# Reading a nanobody interface against a 3D domain, edit by edit

The target is a 3D domain-containing protein, or possibly one domain of it. The binder is a nanobody: a single antibody domain that usually grips its target with three loops, CDR1, CDR2 and CDR3. Structures and outcomes here are all computed, so each result is an expected shift in binding, not one seen at the bench.

Target: MHQGKLIRHKVSGRTATVVRGPYTYRFMEAQDYEMEAHGMGEYAGVYGSAVDIVWMDSGIKQRIKQHQYGFEVIS

Starting nanobody: QVQLVESGGGSVQAGGSLRLSCVASGDTLSLNILGWFRQAPGKEREGVAALMRILRRTYYADSVKGRFTVSLDNAKNTVYLQMNSLKPEDTALYYCAASTDLSSIKLRRSRVNYWGQGTQVTVSA

This is the structural model for those sequences.
């Protein structure tokens, strides 16, 4: 996925436009936030490629992984 | 980081209505699941309602289905809980909750990344 692409979420059938990216971002899970809150933030999260998308049906902007599972490029 | 600030709690009589608001600020692009938990005295915090952005689905606890509605105003980064036909058993501290989890189909307490401070809802008979 990269800026300008049209994508579809396979399960829901919803479509979105990639409006920014790819770019490097630190992705964090729930346990990573717990580590950060206890002063262990440098060990928390995984760097990866992200994109920003806008959902066609709502206009809501959201960050996902560049290769987020369950999406396909359709443009 | 994300900050969540609830408002709209209060006291009402049974059968009444309240609308809770939760304003999200900070890195809101990371959020996928937004919702509400509640905790009555002496009980575990339980999920009430949630909205999932990727799936564009809502989840409701069985005890509130048909009475409560969760919604999102994207322009204001505000999540609402419309509570109708309130019962005394709905009395609790209500917490706004948010998760960055991109794969879950409901909001689990263990997956919540951010909590609000809570707003009290009291329903008298």
């Amino acid at each position: 996925m990269h800026q300008g692409k049209l994508i579809r979420h396979k399960v829901s059938g919803r479509t979105a436009t990639v409006v920014r990216g790819p770019y490097t971002y630190r992705f964090m899970e729930a346990q990573d936030y717990e580590m950060e809150a206890h002063g262990m933030g440098e060990y928390a999260g995984v760097y990866g490629s992200a994109v920003d998308i806008v959902w066609m049906d709502s206009g809501i902007k959201q960050r996902i992984k560049q290769h987020q599972y369950g999406f396909e490029v359709i443009s | 980081q994300v900050q969540l600030v609830e408002s709209g709690g209060g006291s009402v009589q049974a059968g009444g209505s309240l609308r809770l608001s939760c304003v999200a600020s900070g890195d809101t692009l990371s959020l996928n699941i937004l919702g509400w938990f509640r905790q009555a005295p002496g009980k575990e915090r339980e999920g009430v309602a949630a909205l999932m952005r990727i799936l564009r689905r809502t989840y409701y606890a069985d005890s509130v289905k048909g009475r409560f509605t969760v919604s999102l105003d994207n322009a204001k980064n505000t999540v609402y809980l419309q509570m109708n036909s309130l019962k005394p058993e709905d009395t609790a501290l209500y917490y706004c909750a948010a998760s960055t989890d991109l794969s879950s189909i409901k909001l689990r307490r263990s997956r919540v990344n951010y909590w609000g401070q809570g707003t009290q809802v009291t329903v008298s008979a």

Residues are counted straight along each chain, not by an antibody numbering scheme. The starting design has no pose the modelling can trust, so we can't say which of its residues touch what. Its CDR2 is rich in arginine, with R53, R56 and R57 close together. Each step below edits the parent sequence, meaning the best design so far.

## R53L and R56N

Suppose the CDR2 edits R53L and R56N were built together: would the variant beat the starting design? Most likely yes, and by a wide margin, so both edits carry forward into the parent sequence. The old contacts are unknown, but a trustworthy pose now appears. L53 rests on the target's I60 and its backbone hydrogen-bonds to the target's R14, while N56 packs against R14. Removing two positive charges near that arginine probably eases repulsion, though the edits' shares can't be separated.

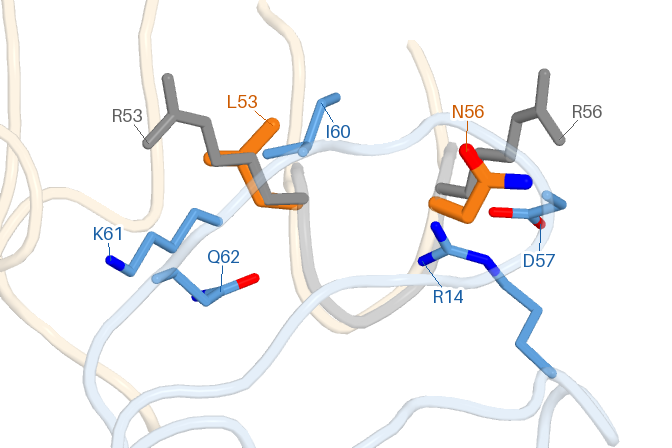
R53L and R56N, with the old side chains in gray, the new ones in orange and target residues including R14, I60 and Q62 in blue. Dashes in these pictures mark polar contacts in a single prediction; only those that persist from model to model count as bonds in the text.

## L53N and L102F

What do L53N in CDR2 and L102F in CDR3 do to binding together? They are predicted to impair it badly, and the parent sequence stays. L53 packed on the target's I60; N53 gives that up for a hydrogen bond to Q62, keeping the backbone bond to R14. L102 lay against the target's Q68, whereas F102 shifts to Q62 and I64. New hydrogen bonds from Q1 and S30 don't rescue the design. Polar asparagine may suit the spot beside greasy I60 less well, but the pair hides which edit costs more.

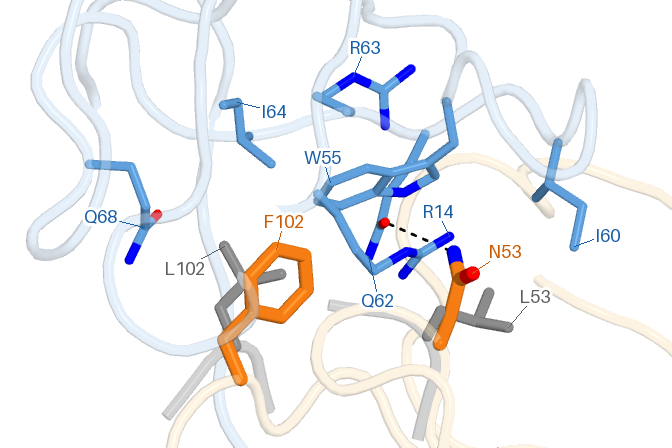
L53N and L102F, shown with target residues including R14, I60, Q62, I64 and Q68.

## L55S

Does L55S, in CDR2, leave binding unchanged? Yes, as far as the prediction can tell, and the parent sequence stays. L55 only grazes the target's H9 and R14, and S55 grazes the same two plus S12. With so little contact at stake, trading a greasy side chain for a small polar one probably has little to disturb.

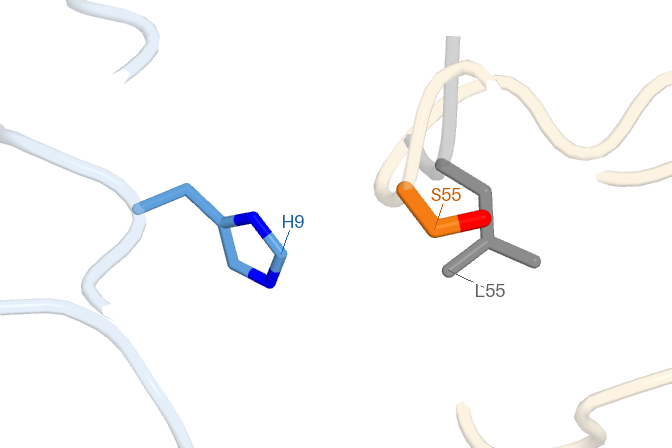
L55S beside the target's H9.

## S30R and Y114E

Do S30R in CDR1 and Y114E in CDR3 raise, lower or preserve binding? They are expected to lower it, so neither is kept. R30 looks productive: where S30 made only light contact, it packs on the target's Y25, F27 and R63 and forms a salt bridge with E29. At the other site, Y114 packed on and hydrogen-bonded to the target's Y33, and E114 has no steady contact. L53 and the framework residue L72 also lose their packing on I60. The new negative charge at 114 may hurt, but the pair doesn't isolate it.

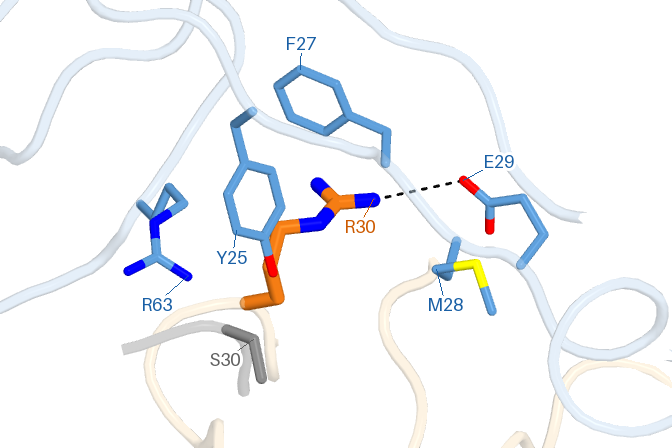
S30R, drawn with the target's Y25, F27, M28, E29 and R63.

## L29V and L102N

Is the variant with L29V in CDR1 and L102N in CDR3 a gain or a loss? Seemingly a loss, and a large one by prediction; the parent sequence stays. Yet V29 keeps every listed contact of L29: packing on the target's K61, Q62 and R63, and a backbone-to-backbone hydrogen bond with R63. N102 swaps packing on Q68 for a hydrogen bond to it. These contacts don't explain so steep a drop.

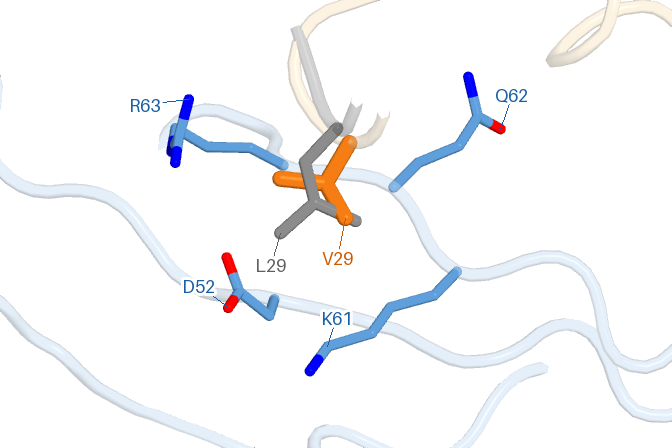
L29V, drawn with the target's D52, K61, Q62 and R63.

## L29I and Y114N

Which way does affinity move with L29I in CDR1 and Y114N in CDR3? Nowhere much: the prediction is about even, and the parent sequence stays. I29 keeps all of L29's contacts, as might be expected from a greasy side chain of equal size. N114 loses Y114's hold on the target's Y33, but Q1 now packs on Y33, which may make up some of the difference. Losing the tyrosine's contact, then, need not be costly in itself.

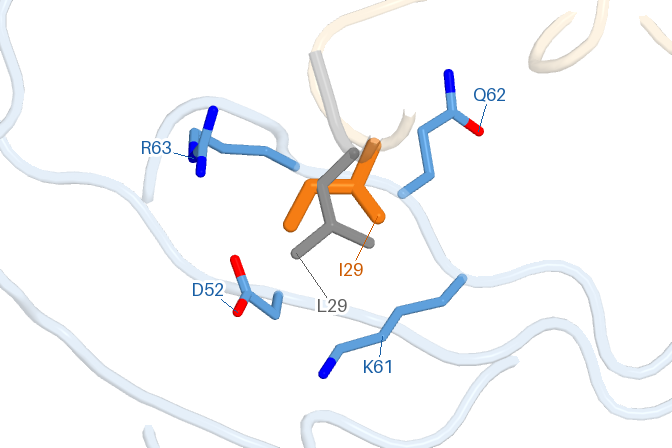
L29I, drawn with the target's D52, K61, Q62 and R63.

## D27L and L29M

If D27L and L29M, both in CDR1, were built together, would the variant beat the parent sequence? Probably not; it is predicted to fall far short. D27 forms a salt bridge with the target's R63 and a hydrogen bond to Y25, and L27 makes no steady contact. M29 keeps the backbone bond to R63 and most of the packing, but loses Q62. S30 gains hydrogen bonds to Y25 and R63, evidently not enough. Losing the negative charge that faces R63 is a likely part of the cost.

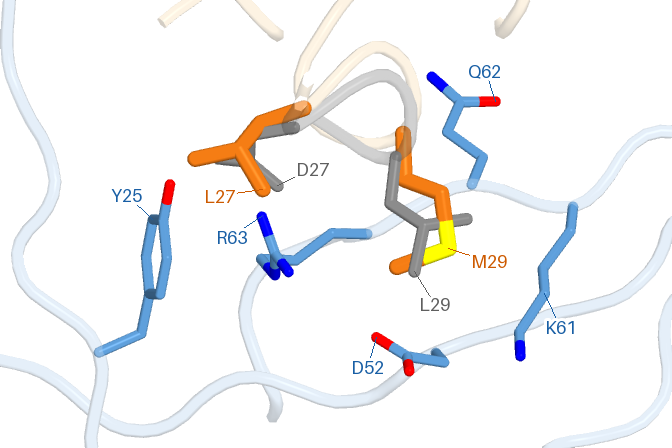
D27L and L29M, with target residues including Y25, K61, Q62 and R63.

## L55Y

What does L55Y do to binding from its place in CDR2? It is predicted to leave it about where it was, so the parent sequence stays. Y55 packs properly on the target's H9, which L55 only grazed, but neighboring I54 loses its own packing on H9. One contact seems to replace another.

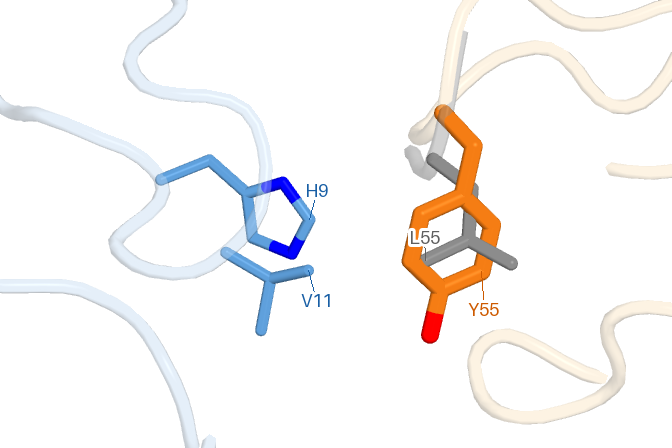
L55Y, with the target's H9 and V11.

## L55I and L102G

Do L55I in CDR2 and L102G in CDR3 leave binding unchanged? No, it is expected to go down, and the parent sequence stays. I55 still only skims the target, near H9, S12 and R14. G102 has no side chain to lay against Q68 and makes no steady contact, while L53 loses its packing on I60. The missing side chain at 102 is a plausible cause, though the edits came as a pair.

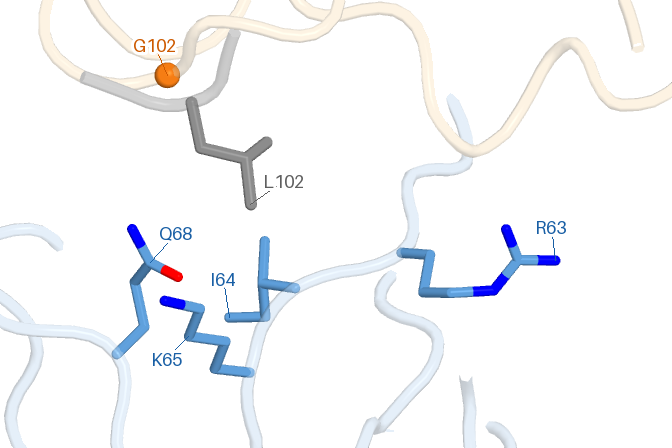
L102G, with the target's R63, I64, K65 and Q68.

## D27Y and L29W

Do D27Y and L29W, both in CDR1, raise, lower or preserve binding? The prediction is that they lower it greatly, so neither is kept. The trustworthy pose disappears, leaving no new contacts to compare. What is at risk is clear from the parent sequence: D27's salt bridge with the target's R63, and L29's packing on K61, Q62 and R63. Tyrosine can't replace the negative charge, and tryptophan may be too bulky for leucine's place.

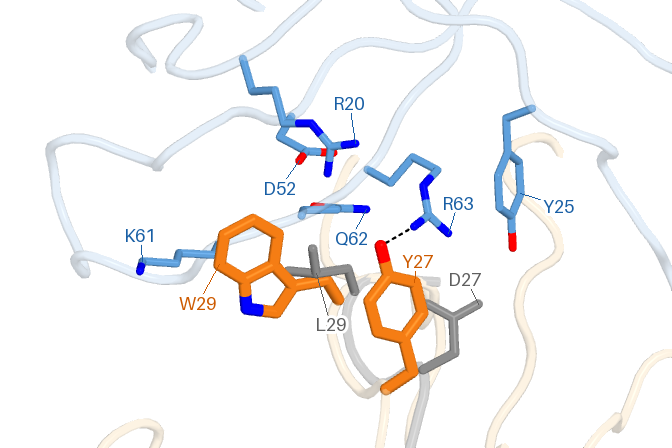
D27Y and L29W, with target residues including Y25, K61, Q62 and R63.

## S30I and Y114E

Is the variant with S30I in CDR1 and Y114E in CDR3 a gain or a loss? Seemingly a loss, and a heavy one by prediction; the parent sequence stays. I30 packs on the target's Y25 and R63, where S30 made only light contact. E114 again has no steady contact in place of Y114's hold on Y33, and L53 leaves I60. As before, the acidic residue at 114 is a suspect, not a proven cause.

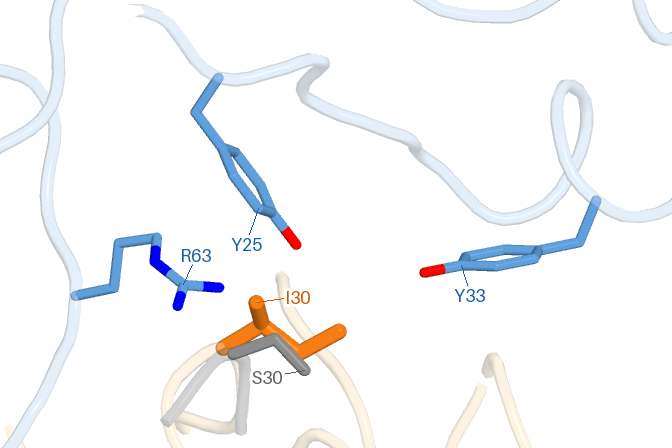
S30I, with the target's Y25, Y33 and R63.

## D27P and L55I

Which way does affinity move with D27P in CDR1 and L55I in CDR2? Downward, by prediction, so the parent sequence stays. P27 has no steady contact, ending D27's salt bridge with the target's R63 and its bond to Y25. S30 picks up hydrogen bonds to both residues without making up the loss. I55 still only brushes H9 and S12. Proline carries no charge to offer R63, which probably matters here.

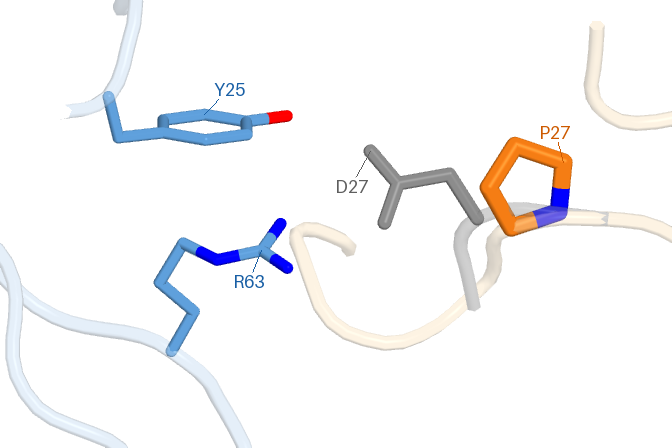
D27P, with the target's Y25 and R63.

## L29Y and L102G

If L29Y in CDR1 and L102G in CDR3 were built together, would the variant beat the parent sequence? Probably not; it is expected to fall far behind. Y29 keeps the backbone bond to the target's R63 and packs on K61 and Q62, but no longer on R63 itself. G102 merely brushes Q68, where L102 packed. The larger, more polar tyrosine may fit leucine's place poorly, though the loss at 102 is mixed in.

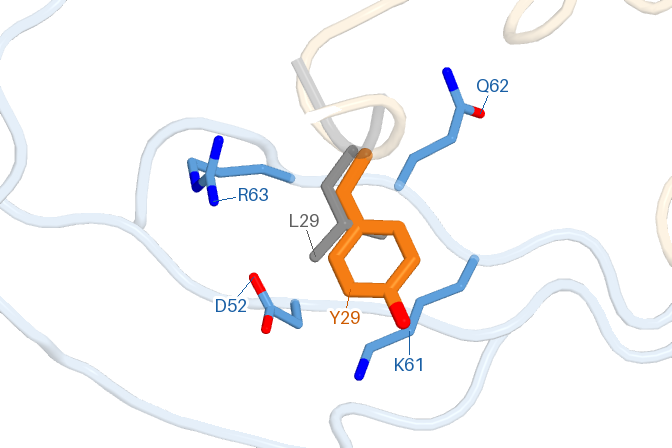
L29Y, with the target's D52, K61, Q62 and R63.

## S30M

What does S30M, a lone edit in CDR1, do to binding? It is predicted to impair it, and the parent sequence stays. M30 touches the target's Y25 and R63 as lightly as S30 did. Elsewhere L53 moves its packing from I60 to Q62, and L72 also loses I60. The longer, greasier side chain seems to add bulk here without earning a firm contact.

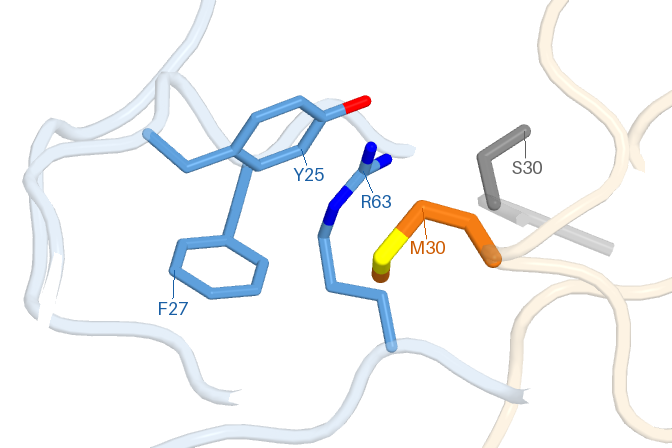
S30M, with the target's Y25, F27 and R63.

## N113V

Does N113V, in CDR3, leave binding unchanged? No, it is predicted to go up, and V113 joins the parent sequence. N113 packed on the target's Y33 alone; V113 also reaches A30 and E29. A greasy side chain probably suits A30 and the ring of Y33 better than a polar one. There is a blemish, since the binder's D101 now sits near E29, which is also negative.

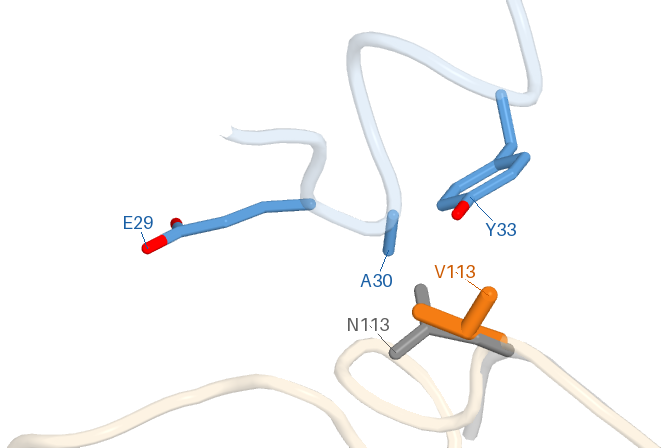
N113V, with the target's E29, A30 and Y33.

## S30M and N32Y

Do S30M and N32Y, both in CDR1, raise, lower or preserve binding? They are predicted to raise it, and both enter the parent sequence. This time M30 packs firmly on the target's Y25, F27 and R63. N32 had a hydrogen bond to Q62; Y32 packs on Q62 and I64 and bonds to the backbone of R63. D27 loses its bond to Y25, and L53 its packing on I60. Since S30M alone did poorly in an earlier parent, the broad aromatic Y32 may be what helps, but N32Y was never tried alone.

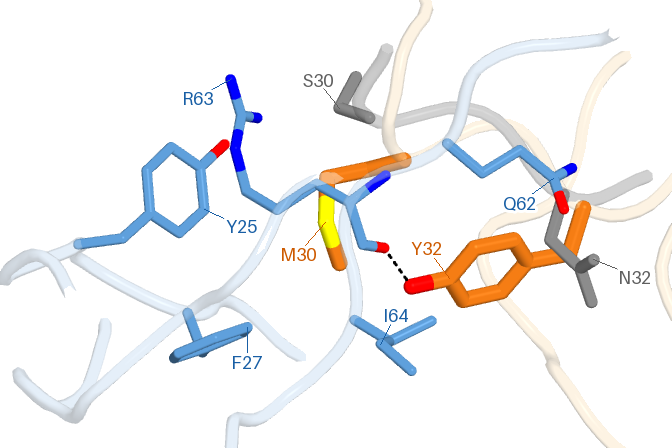
S30M and N32Y, with the target's Y25, F27, Q62, R63 and I64.

## Y32V and L55I

Is the variant with Y32V in CDR1 and L55I in CDR2 a gain or a loss? Seemingly a loss, and a large one by prediction, so the parent sequence stays. V32 only brushes the target's Q62, giving up Y32's packing on I64 and its bond to the backbone of R63. I55 remains a light contact. Valine lacks both the ring and the polar group of tyrosine, which likely accounts for much of the drop.

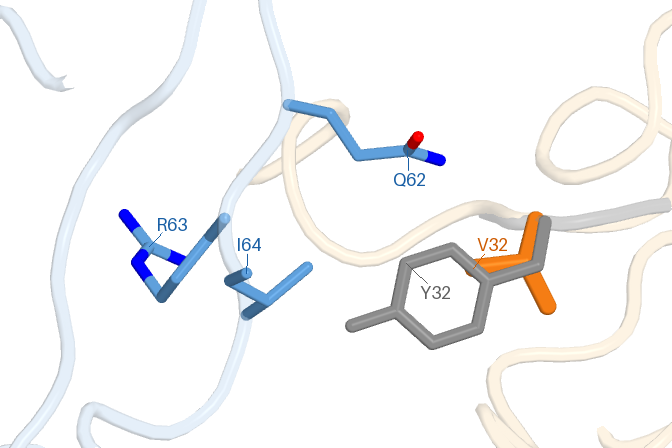
Y32V, with the target's Q62, R63 and I64.

## The best design

The best design is the parent sequence that holds R53L, R56N, N113V, S30M and N32Y. It is predicted to bind far better than the start, through a confidently modelled interface.

Final nanobody: QVQLVESGGGSVQAGGSLRLSCVASGDTLMLYILGWFRQAPGKEREGVAALMLILNRTYYADSVKGRFTVSLDNAKNTVYLQMNSLKPEDTALYYCAASTDLSSIKLRRSRVVYWGQGTQVTVSA

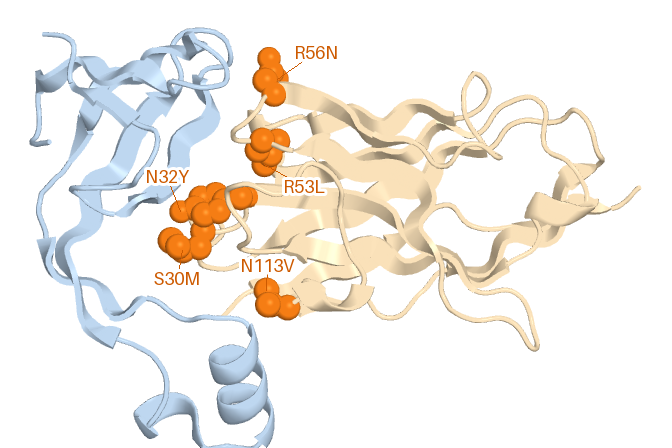
The whole final complex, with the target in pale blue, the binder in pale orange and the side chains that differ from the start as orange spheres.

## What this target wants from a binder

The predictions favor a CDR1 that does much of the work. Position 27 should be acidic to pair with the target's R63; leucine, tyrosine and proline all sat in losing pairs. Position 29 wants a greasy side chain of leucine's size: isoleucine held level, while valine, methionine, tyrosine and tryptophan all appeared in variants that lost heavily. Position 32 favors tyrosine, over Q62 and I64. Methionine at 30 is favored only alongside it.

In CDR2, the predictions favor leucine at 53 and asparagine at 56 over arginines, which would probably repel the target's own R14. Position 55 is forgiving, since serine and tyrosine there changed little.

In CDR3, valine at 113 suits A30 and Y33. Leucine at 102 is the safer choice against Q68, as phenylalanine, asparagine and glycine all came in losing pairs. At 114, glutamate is best avoided, though asparagine was tolerated beside L29I.

Above all, the predictions favor avoiding positive charge near R14 and keeping the negative charge that faces R63. Many of these edits came in pairs, so single edits at 27, 32, 102 and 114 would be the most instructive to test next.